User: The target is a nucleotidyltransferase domain-containing protein from Bacteroidota.

Target sequence: MKEVDPYFQNGLEDLIQLCQELAIEELYFFGSAIDGRFKPGQSDLDVLVKTALSDISHIVPLSVGLRKIYGTPVDVFHSAWPLHPELAAYLLHNKVKVYPPKVKLAETTAPAVE

Starting nanobody, numbered sequentially along the chain: QVQLVESGGGLVQAGGSLRLSCAASGADFSNYIITWFRQAPGKEREFVAAVNWSNGQTTYLPSVKGRFTISRDNAKNTVYLQMSSLKPEDTAVYYCGGGRIRSNGGFREADYWGQGTQVTVSS

A model of the two together, with the target as the first chain:
């Protein structure tokens, strides 16, 4: 069962504001931050992001901002980058969306999406 | 070992221009992103602009877009920040920093920062 380690709860509002300022579309945690194995001072924070732009220039302020919020080294992966195949396969089922909180899907022909 | 050295700061009147330089050495920078930040007294460090060394793609803080231009000169291993239409609120110490896309595909910001270069814009 994947859920965000309690360590990261006390910075969530700052994370949301950072993502808004940087126009991040989606941000996911993966790795030790979501599998019960996070060890402050030893573990890194792994994040996957989606942005409207496919370039990586926005990633720097995101990486710096997240390290400031949480005090841990951060590795940032972009969904548009060519990822190692094993990591790409892992990420299909092993990530937790942190931004936007409680994502509401765009309306479709499917029932009752408000 | 990686070194980033900022230069080009100074005192300038509002509406004026300055060009900052970030001379990089000590590594192959082909998979690096070079970034300008600034910090005014009593404020947190603020992202200004970044350039991807390999492909030249750039991004900017919205409040400087259209006034500042970041560029790179691969032959000189130098990144520039051309600042124009300067305002008093642009007054800050400007730092360049580097980060690298690692072999696993992840970007990690590096702890390589220069001493900074002071930019002061008088009204």
């Amino acid at each position: 069962m994947k859920e965000v380690d309690p360590y990261f709860q006390n910075g969530l509002e700052d994370l949301i504001q950072l993502c808004q300022e940087l126009a991040i579309e989606e941000l996911y945690f993966f790795g030790s931050a979501i599998d019960g194995r996070f060890k402050p001072g030893q573990s890194d924070l792994d994040v996957l992001v989606k942005t409207a732009l496919s370039d990586i220039s926005h990633i720097v302020p995101l990486s710096v901002g997240l390290r400031k919020i949480y005090g841990t080294p951060v590795d940032v992966f972009h969904s548009a980058w060519p990822l190692h195949p094993e990591l790409a396969a892992y990420l299909l089922h092993n990530k937790v969306k942190v931004y936007p909180p409680k994502v509401k899907l765009a309306e479709t022909t499917a029932p009752a999406v408000e | 070992q990686v070194q980033l050295v900022e230069s080009g700061g100074g005192l300038v009147q509002a509406g004026g221009s300055l060009r900052l330089s970030c001379a990089a050495s000590g590594a192959d920078f082909s998979n690096y992103i070079i970034t300008w930040f600034r910090q005014a007294p009593g404020k947190e460090r603020e992202f200004v602009a970044a350039v991807n060394w390999s492909n030249g793609q750039t991004t900017y803080l919205p409040s400087v877009k259209g006034r500042f231009t970041i560029s790179r000169d691969n032959a000189k291993n130098t990144v520039y920040l051309q600042m124009s239409s300067l305002k008093p609120e642009d007054t800050a110490v400007y730092y360049c920093g580097g980060g690298r896309i690692r072999s696993n595909g992840g970007f990690r910001e590096a702890d390589y920062w220069g001493q900074g270069t002071q930019v002061t814009v008088s009204s």

All structures and binding outcomes here are predictions, with no experimental measurements behind them.

What does G105R do?

Advisor: Predicted binding is greatly improved, making this the current lead. In CDR3, Gly105 only grazes target Val76, Phe77 and Trp81, and arginine likewise just brushes Asp75 and Phe77. Elsewhere, binder Ala50 gains contact with target Val60, and Ser103 with target Leu83, while binder Glu44 and Arg102 lose salt bridges. These mixed changes don't readily explain the gain.

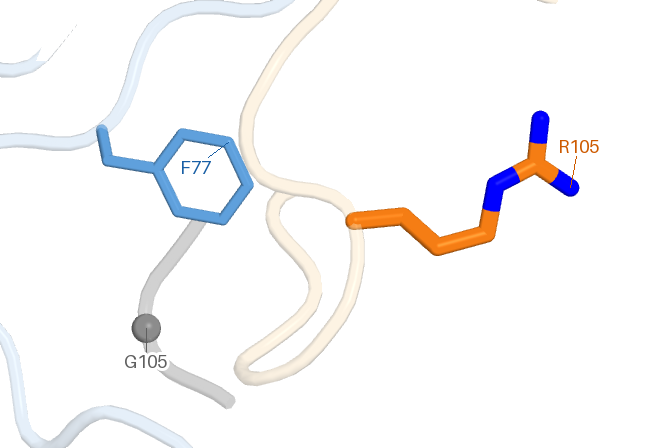
G105R near target Phe77, with the old binder overlaid on the new pose (old side chain gray, new orange, target residues blue). Dashes in these pictures mark polar contacts in a single prediction; the text counts only contacts that most of the models share.

User: What about N52S/T59D/R105G?

Advisor: The calculation favors this design, which becomes the current lead and restores Gly105. In CDR2, Ser52 rests against target Ile56 as asparagine did. Asp59 keeps threonine's contact with target Ser57 and trades the one with Pro61 for a hydrogen bond to the His58 backbone. Binder Gln57 also gains a hydrogen bond to the target's Ile56 backbone. Better polar pairing may help, but no single swap can be credited.

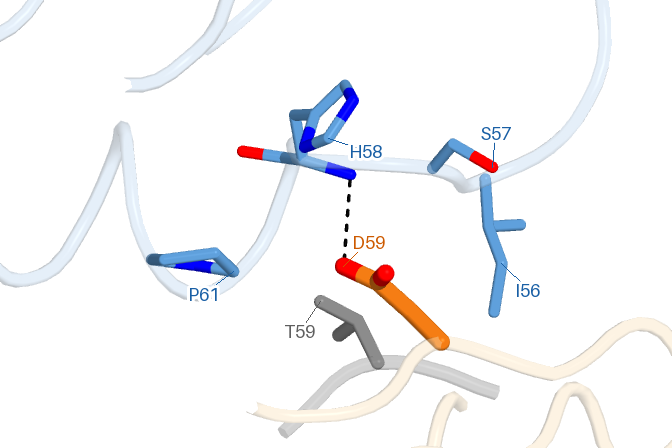
T59D with target Ile56, Ser57, His58 and Pro61.

User: And R102Y?

Advisor: Predicted affinity is higher, so Tyr102 is carried into the current lead. This CDR3 position loses its salt bridge to target Asp75, and tyrosine finds no lasting partner, so the contacts leave the gain unexplained. Binder Arg108 still pairs with Asp75, perhaps making Arg102 dispensable.

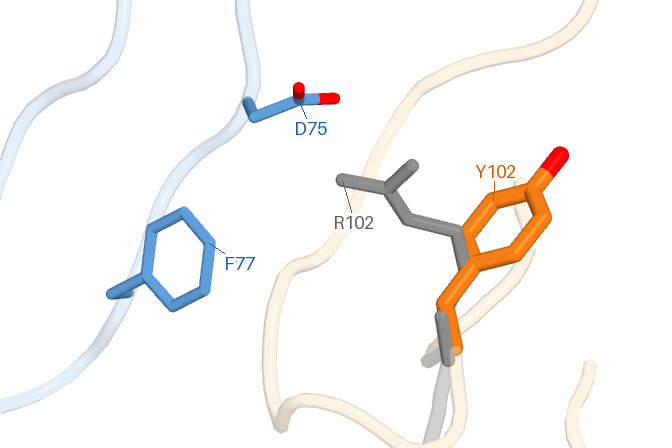
R102Y with target Asp75 and Phe77.

User: How does F107I fare?

Advisor: It is predicted to bind much worse. CDR3's Phe107 lies against Ile59, Val60 and Ser63 on a target helix. Isoleucine keeps Ile59 and the backbone hydrogen bond to target Val76, and reaches Trp81, but loses Val60 and Ser63. The smaller, branched side chain probably cannot cover the surface that the ring does.

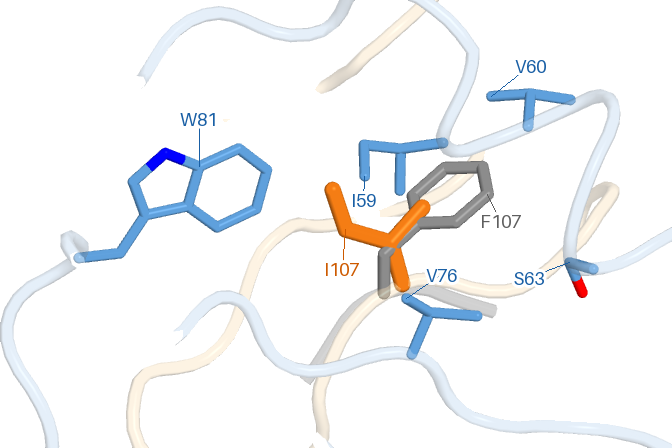
F107I with target Ile59, Val60, Ser63, Val76 and Trp81.

User: What happens with T35V/V51A/R108I?

Advisor: This design is strongly disfavored by the calculation, and no reliable complex emerges. In the current lead, CDR1's Thr35 touches target Val60, CDR2's Val51 skims Ile56, and Arg108 forms salt bridges with target Asp44 and Asp75. Removing that charge plausibly hurts, though the swaps aren't separated here.

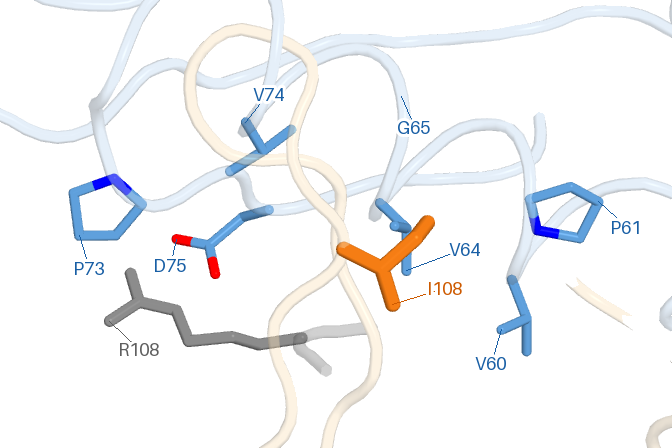
R108I, overlaid on the earlier design's pose, near target Pro73, Val74 and Asp75.

User: And V51I/T58M/N104E?

Advisor: Predicted binding is sharply reduced. The CDR2 swaps alter positions that hardly meet the target. In CDR3, Asn104 sits against target Phe77 and makes a backbone hydrogen bond with His84, whereas glutamate touches His84 but loses both interactions. That may loosen the loop, although the other swaps could contribute.

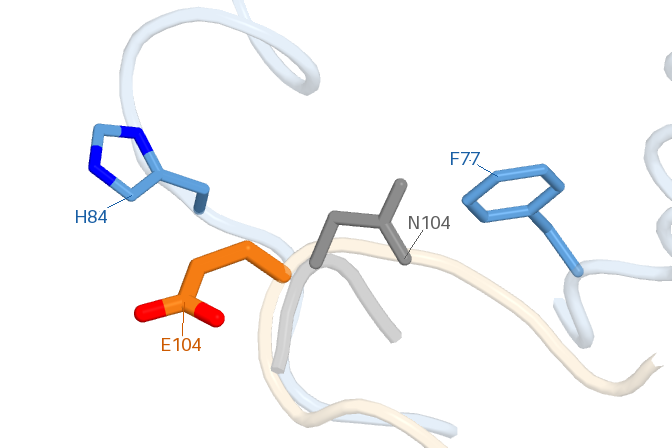
N104E with target Phe77 and His84.

User: What about S52G/G105L/D111E?

Advisor: Predicted affinity is far lower, with no trustworthy pose to inspect. The swaps remove the Ser52 side chain beside target Ile56, add bulk at Gly105 near target Phe77, and lengthen CDR3's Asp111, the salt-bridge partner of target Arg67. Any of these could be responsible.

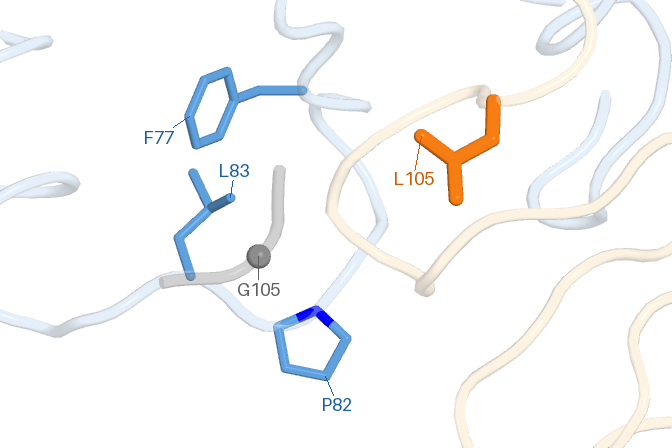
G105L, overlaid on the earlier design's pose, with target Phe77, Pro82 and Leu83.

User: How about N104D/G106S/F107I?

Advisor: The calculation strongly disfavors it and cannot place the binder with confidence. All three swaps fall in the CDR3 stretch running along target Val76 and Phe77. F107I is costly alone and may be enough, leaving the effects of a charge at 104 and a side chain at 106 unknown.

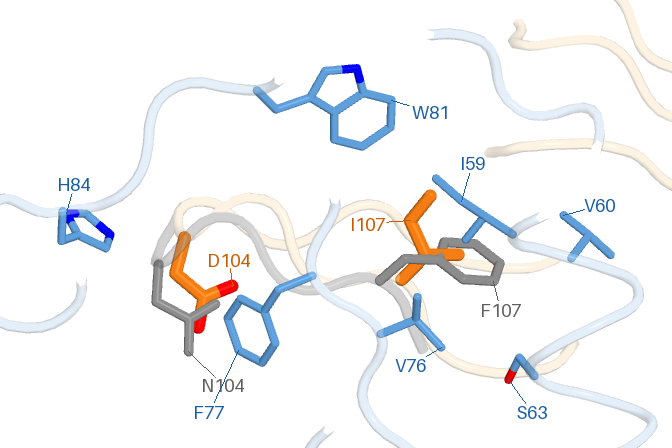
F107I and N104D with target Ile59, Val60, Ser63, Val76, Phe77, Trp81 and His84.

User: What does A50V/S52F/G105M do?

Advisor: This design is predicted to bind far worse. In CDR2, Val50 meets target Val60 more fully than alanine did, and Phe52 extends beyond target Ile56 to Ser57 and Ile59. Met105 makes only glancing contact. However, binder Ile33, Thr35 and Phe37 lose target Ile56, Val60 and Val64, respectively, suggesting that the added bulk displaces existing packing.

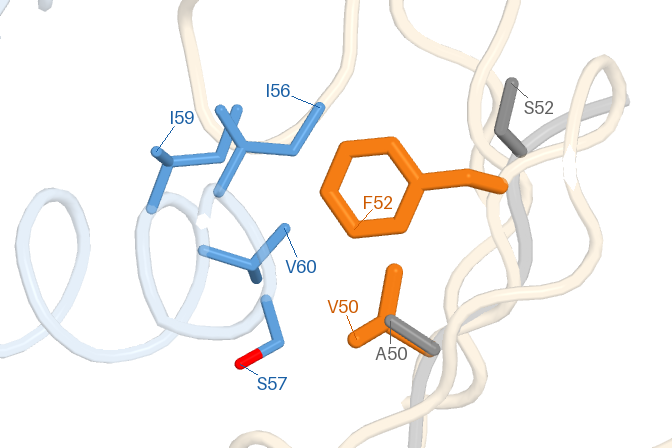
S52F and A50V with target Ile56, Ser57, Ile59 and Val60.

User: And G105N?

Advisor: Predicted binding is greatly reduced. Asparagine only brushes target Asp75 and Phe77, while binder Asn104 loses target Phe77 and framework Phe37 loses Val64. Arginine makes the same light contacts and was favored in the starting design, so size alone is no explanation, and the cause is unclear.

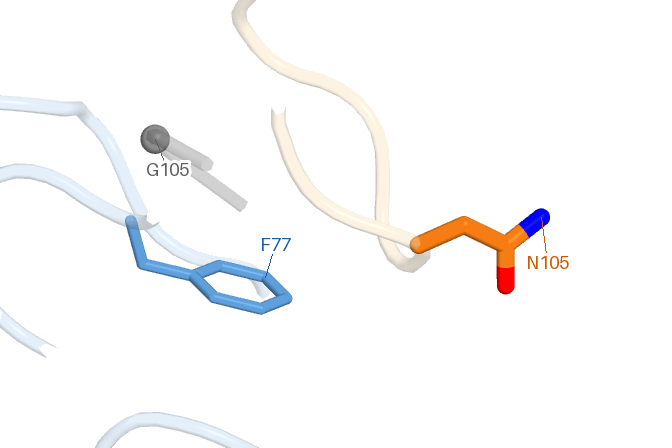
G105N near target Phe77, with the old binder overlaid on the new pose.

User: What about S52I?

Advisor: Predicted affinity is much lower. Isoleucine touches target Ile56 just as serine does, but binder Ile33 loses that contact, and Gln57 loses its hydrogen bond to the Ile56 backbone. A bulky hydrophobic group here seems to crowd its neighbors.

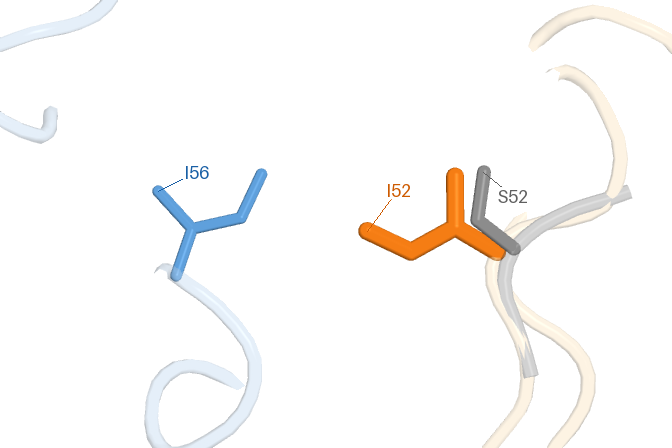
S52I with target Ile56.

User: How does R108I fare alone?

Advisor: It is disfavored by the calculation, though less severely than the combination containing it. Isoleucine still touches target Asp75 but cannot replace arginine's salt bridges to Asp44 and Asp75, probably leaving that acidic patch poorly compensated.

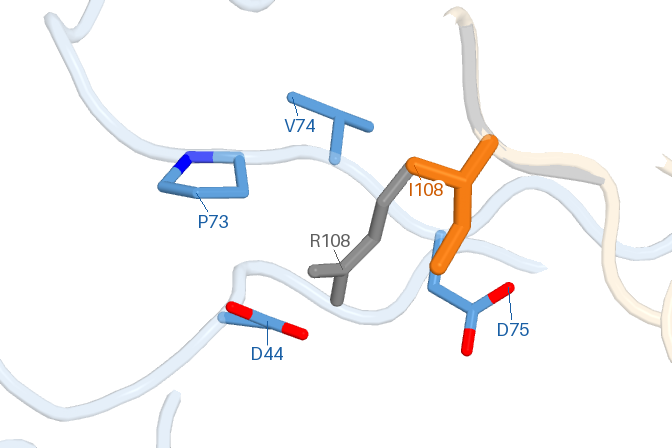
R108I with target Asp44, Pro73, Val74 and Asp75.

User: And Q57F?

Advisor: Predicted binding is reduced by a wide margin. CDR2's Gln57 lies along target loop residues Asp55 and Ile56 and hydrogen-bonds to the Ile56 backbone. Phenylalanine keeps only the Asp55 contact, and its ring has no polar group to supply that bond.

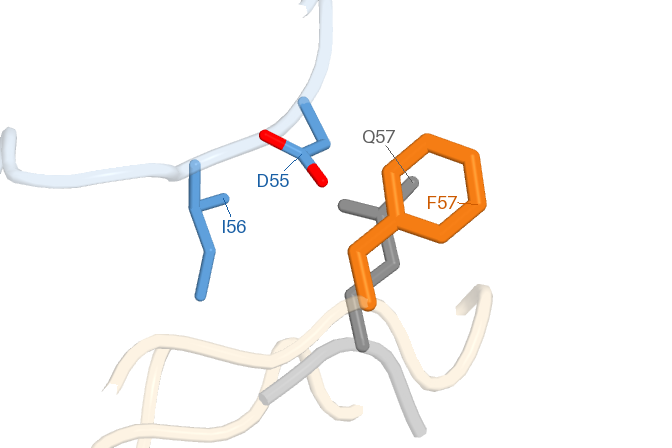
Q57F with target Asp55 and Ile56.

User: What happens with Q57Y?

Advisor: This design is predicted to bind much worse. Tyrosine retains contact with target Asp55 and Ile56, yet its hydroxyl does not reproduce the hydrogen bond. Together with Q57F, this suggests that glutamine's well-placed amide matters more than packing alone.

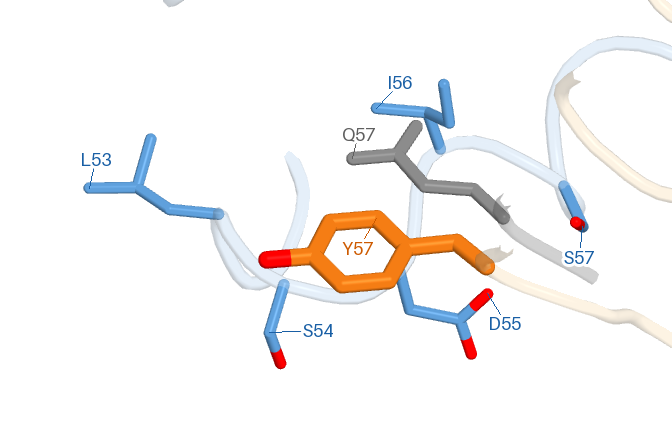
Q57Y with target Leu53, Ser54, Asp55, Ile56 and Ser57.

User: What about A50M/Q57S/D59A?

Advisor: The calculation heavily disfavors it. Met50 gains packing against target Val60, but binder Ser57 and Ala59 lose the hydrogen bonds to the target's Ile56 and His58 backbone. Binder Ile33 and Ser52 also slip off Ile56. Lost polar anchors and crowding could both contribute.

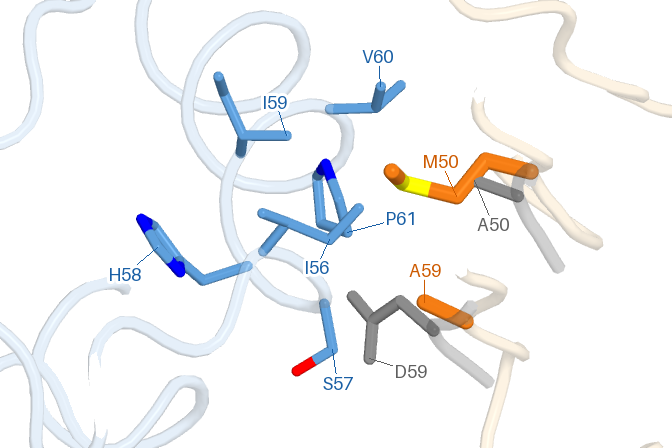
D59A and A50M with the target stretch from Ile56 to Pro61.

User: And R108F?

Advisor: Predicted affinity is far lower. Phenylalanine settles against target Pro73, giving up the salt bridges to Asp44 and Asp75. As with isoleucine, hydrophobic contact appears to be a poor substitute for positive charge here.

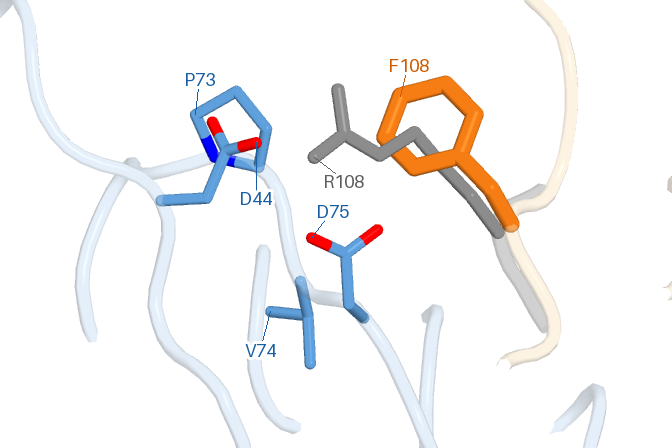
R108F with target Asp44, Pro73, Val74 and Asp75.

User: Which design is best overall, and what does this target want from a binder?

Advisor: The best carries N52S/T59D/R102Y relative to the start. Its predicted binding is greatly improved, and its interface is modelled with confidence.

Its sequence is: QVQLVESGGGLVQAGGSLRLSCAASGADFSNYIITWFRQAPGKEREFVAAVSWSNGQTDYLPSVKGRFTISRDNAKNTVYLQMSSLKPEDTAVYYCGGGRIYSNGGFREADYWGQGTQVTVSS

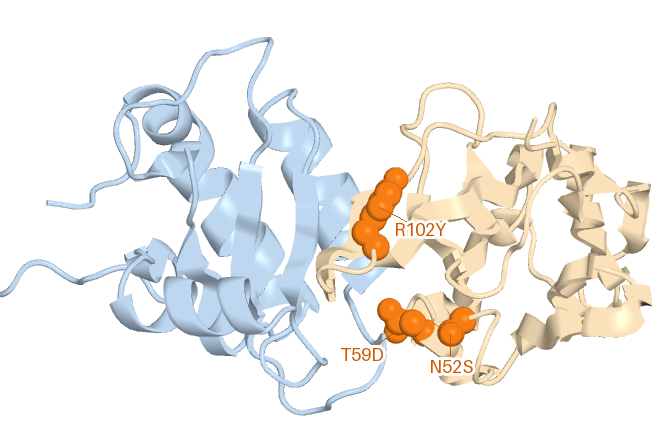
The final complex, with the target pale blue, the binder pale orange and side chains that differ from the start as orange spheres.

The predictions favor an aromatic ring at binder position 107 against the target's Ile59, Val60 and Ser63, and arginine at 108 facing Asp44 and Asp75. In CDR2, they favor a small residue such as Ser52 beside target Ile56, with Gln57 hydrogen-bonding to the target backbone. Asp59 adds a similar bond, though its benefit is not isolated. Tyrosine is preferred to arginine at 102 for unclear reasons.

The favored design also keeps binder Ile33, Thr35, Phe37 and Phe47 on the target's hydrophobic patch from Ile56 to Val64, and Asn104 by target Phe77 and His84. Binder Glu44 and Asp111 pair with target Lys68 and Arg67. None of these binder positions is tested alone.

The calculations argue against bulky hydrophobic residues at 52, aromatics at 57, asparagine at 105, isoleucine at 107 and hydrophobic replacements at 108. Extra packing is generally disfavored here when it costs an existing hydrogen bond or salt bridge.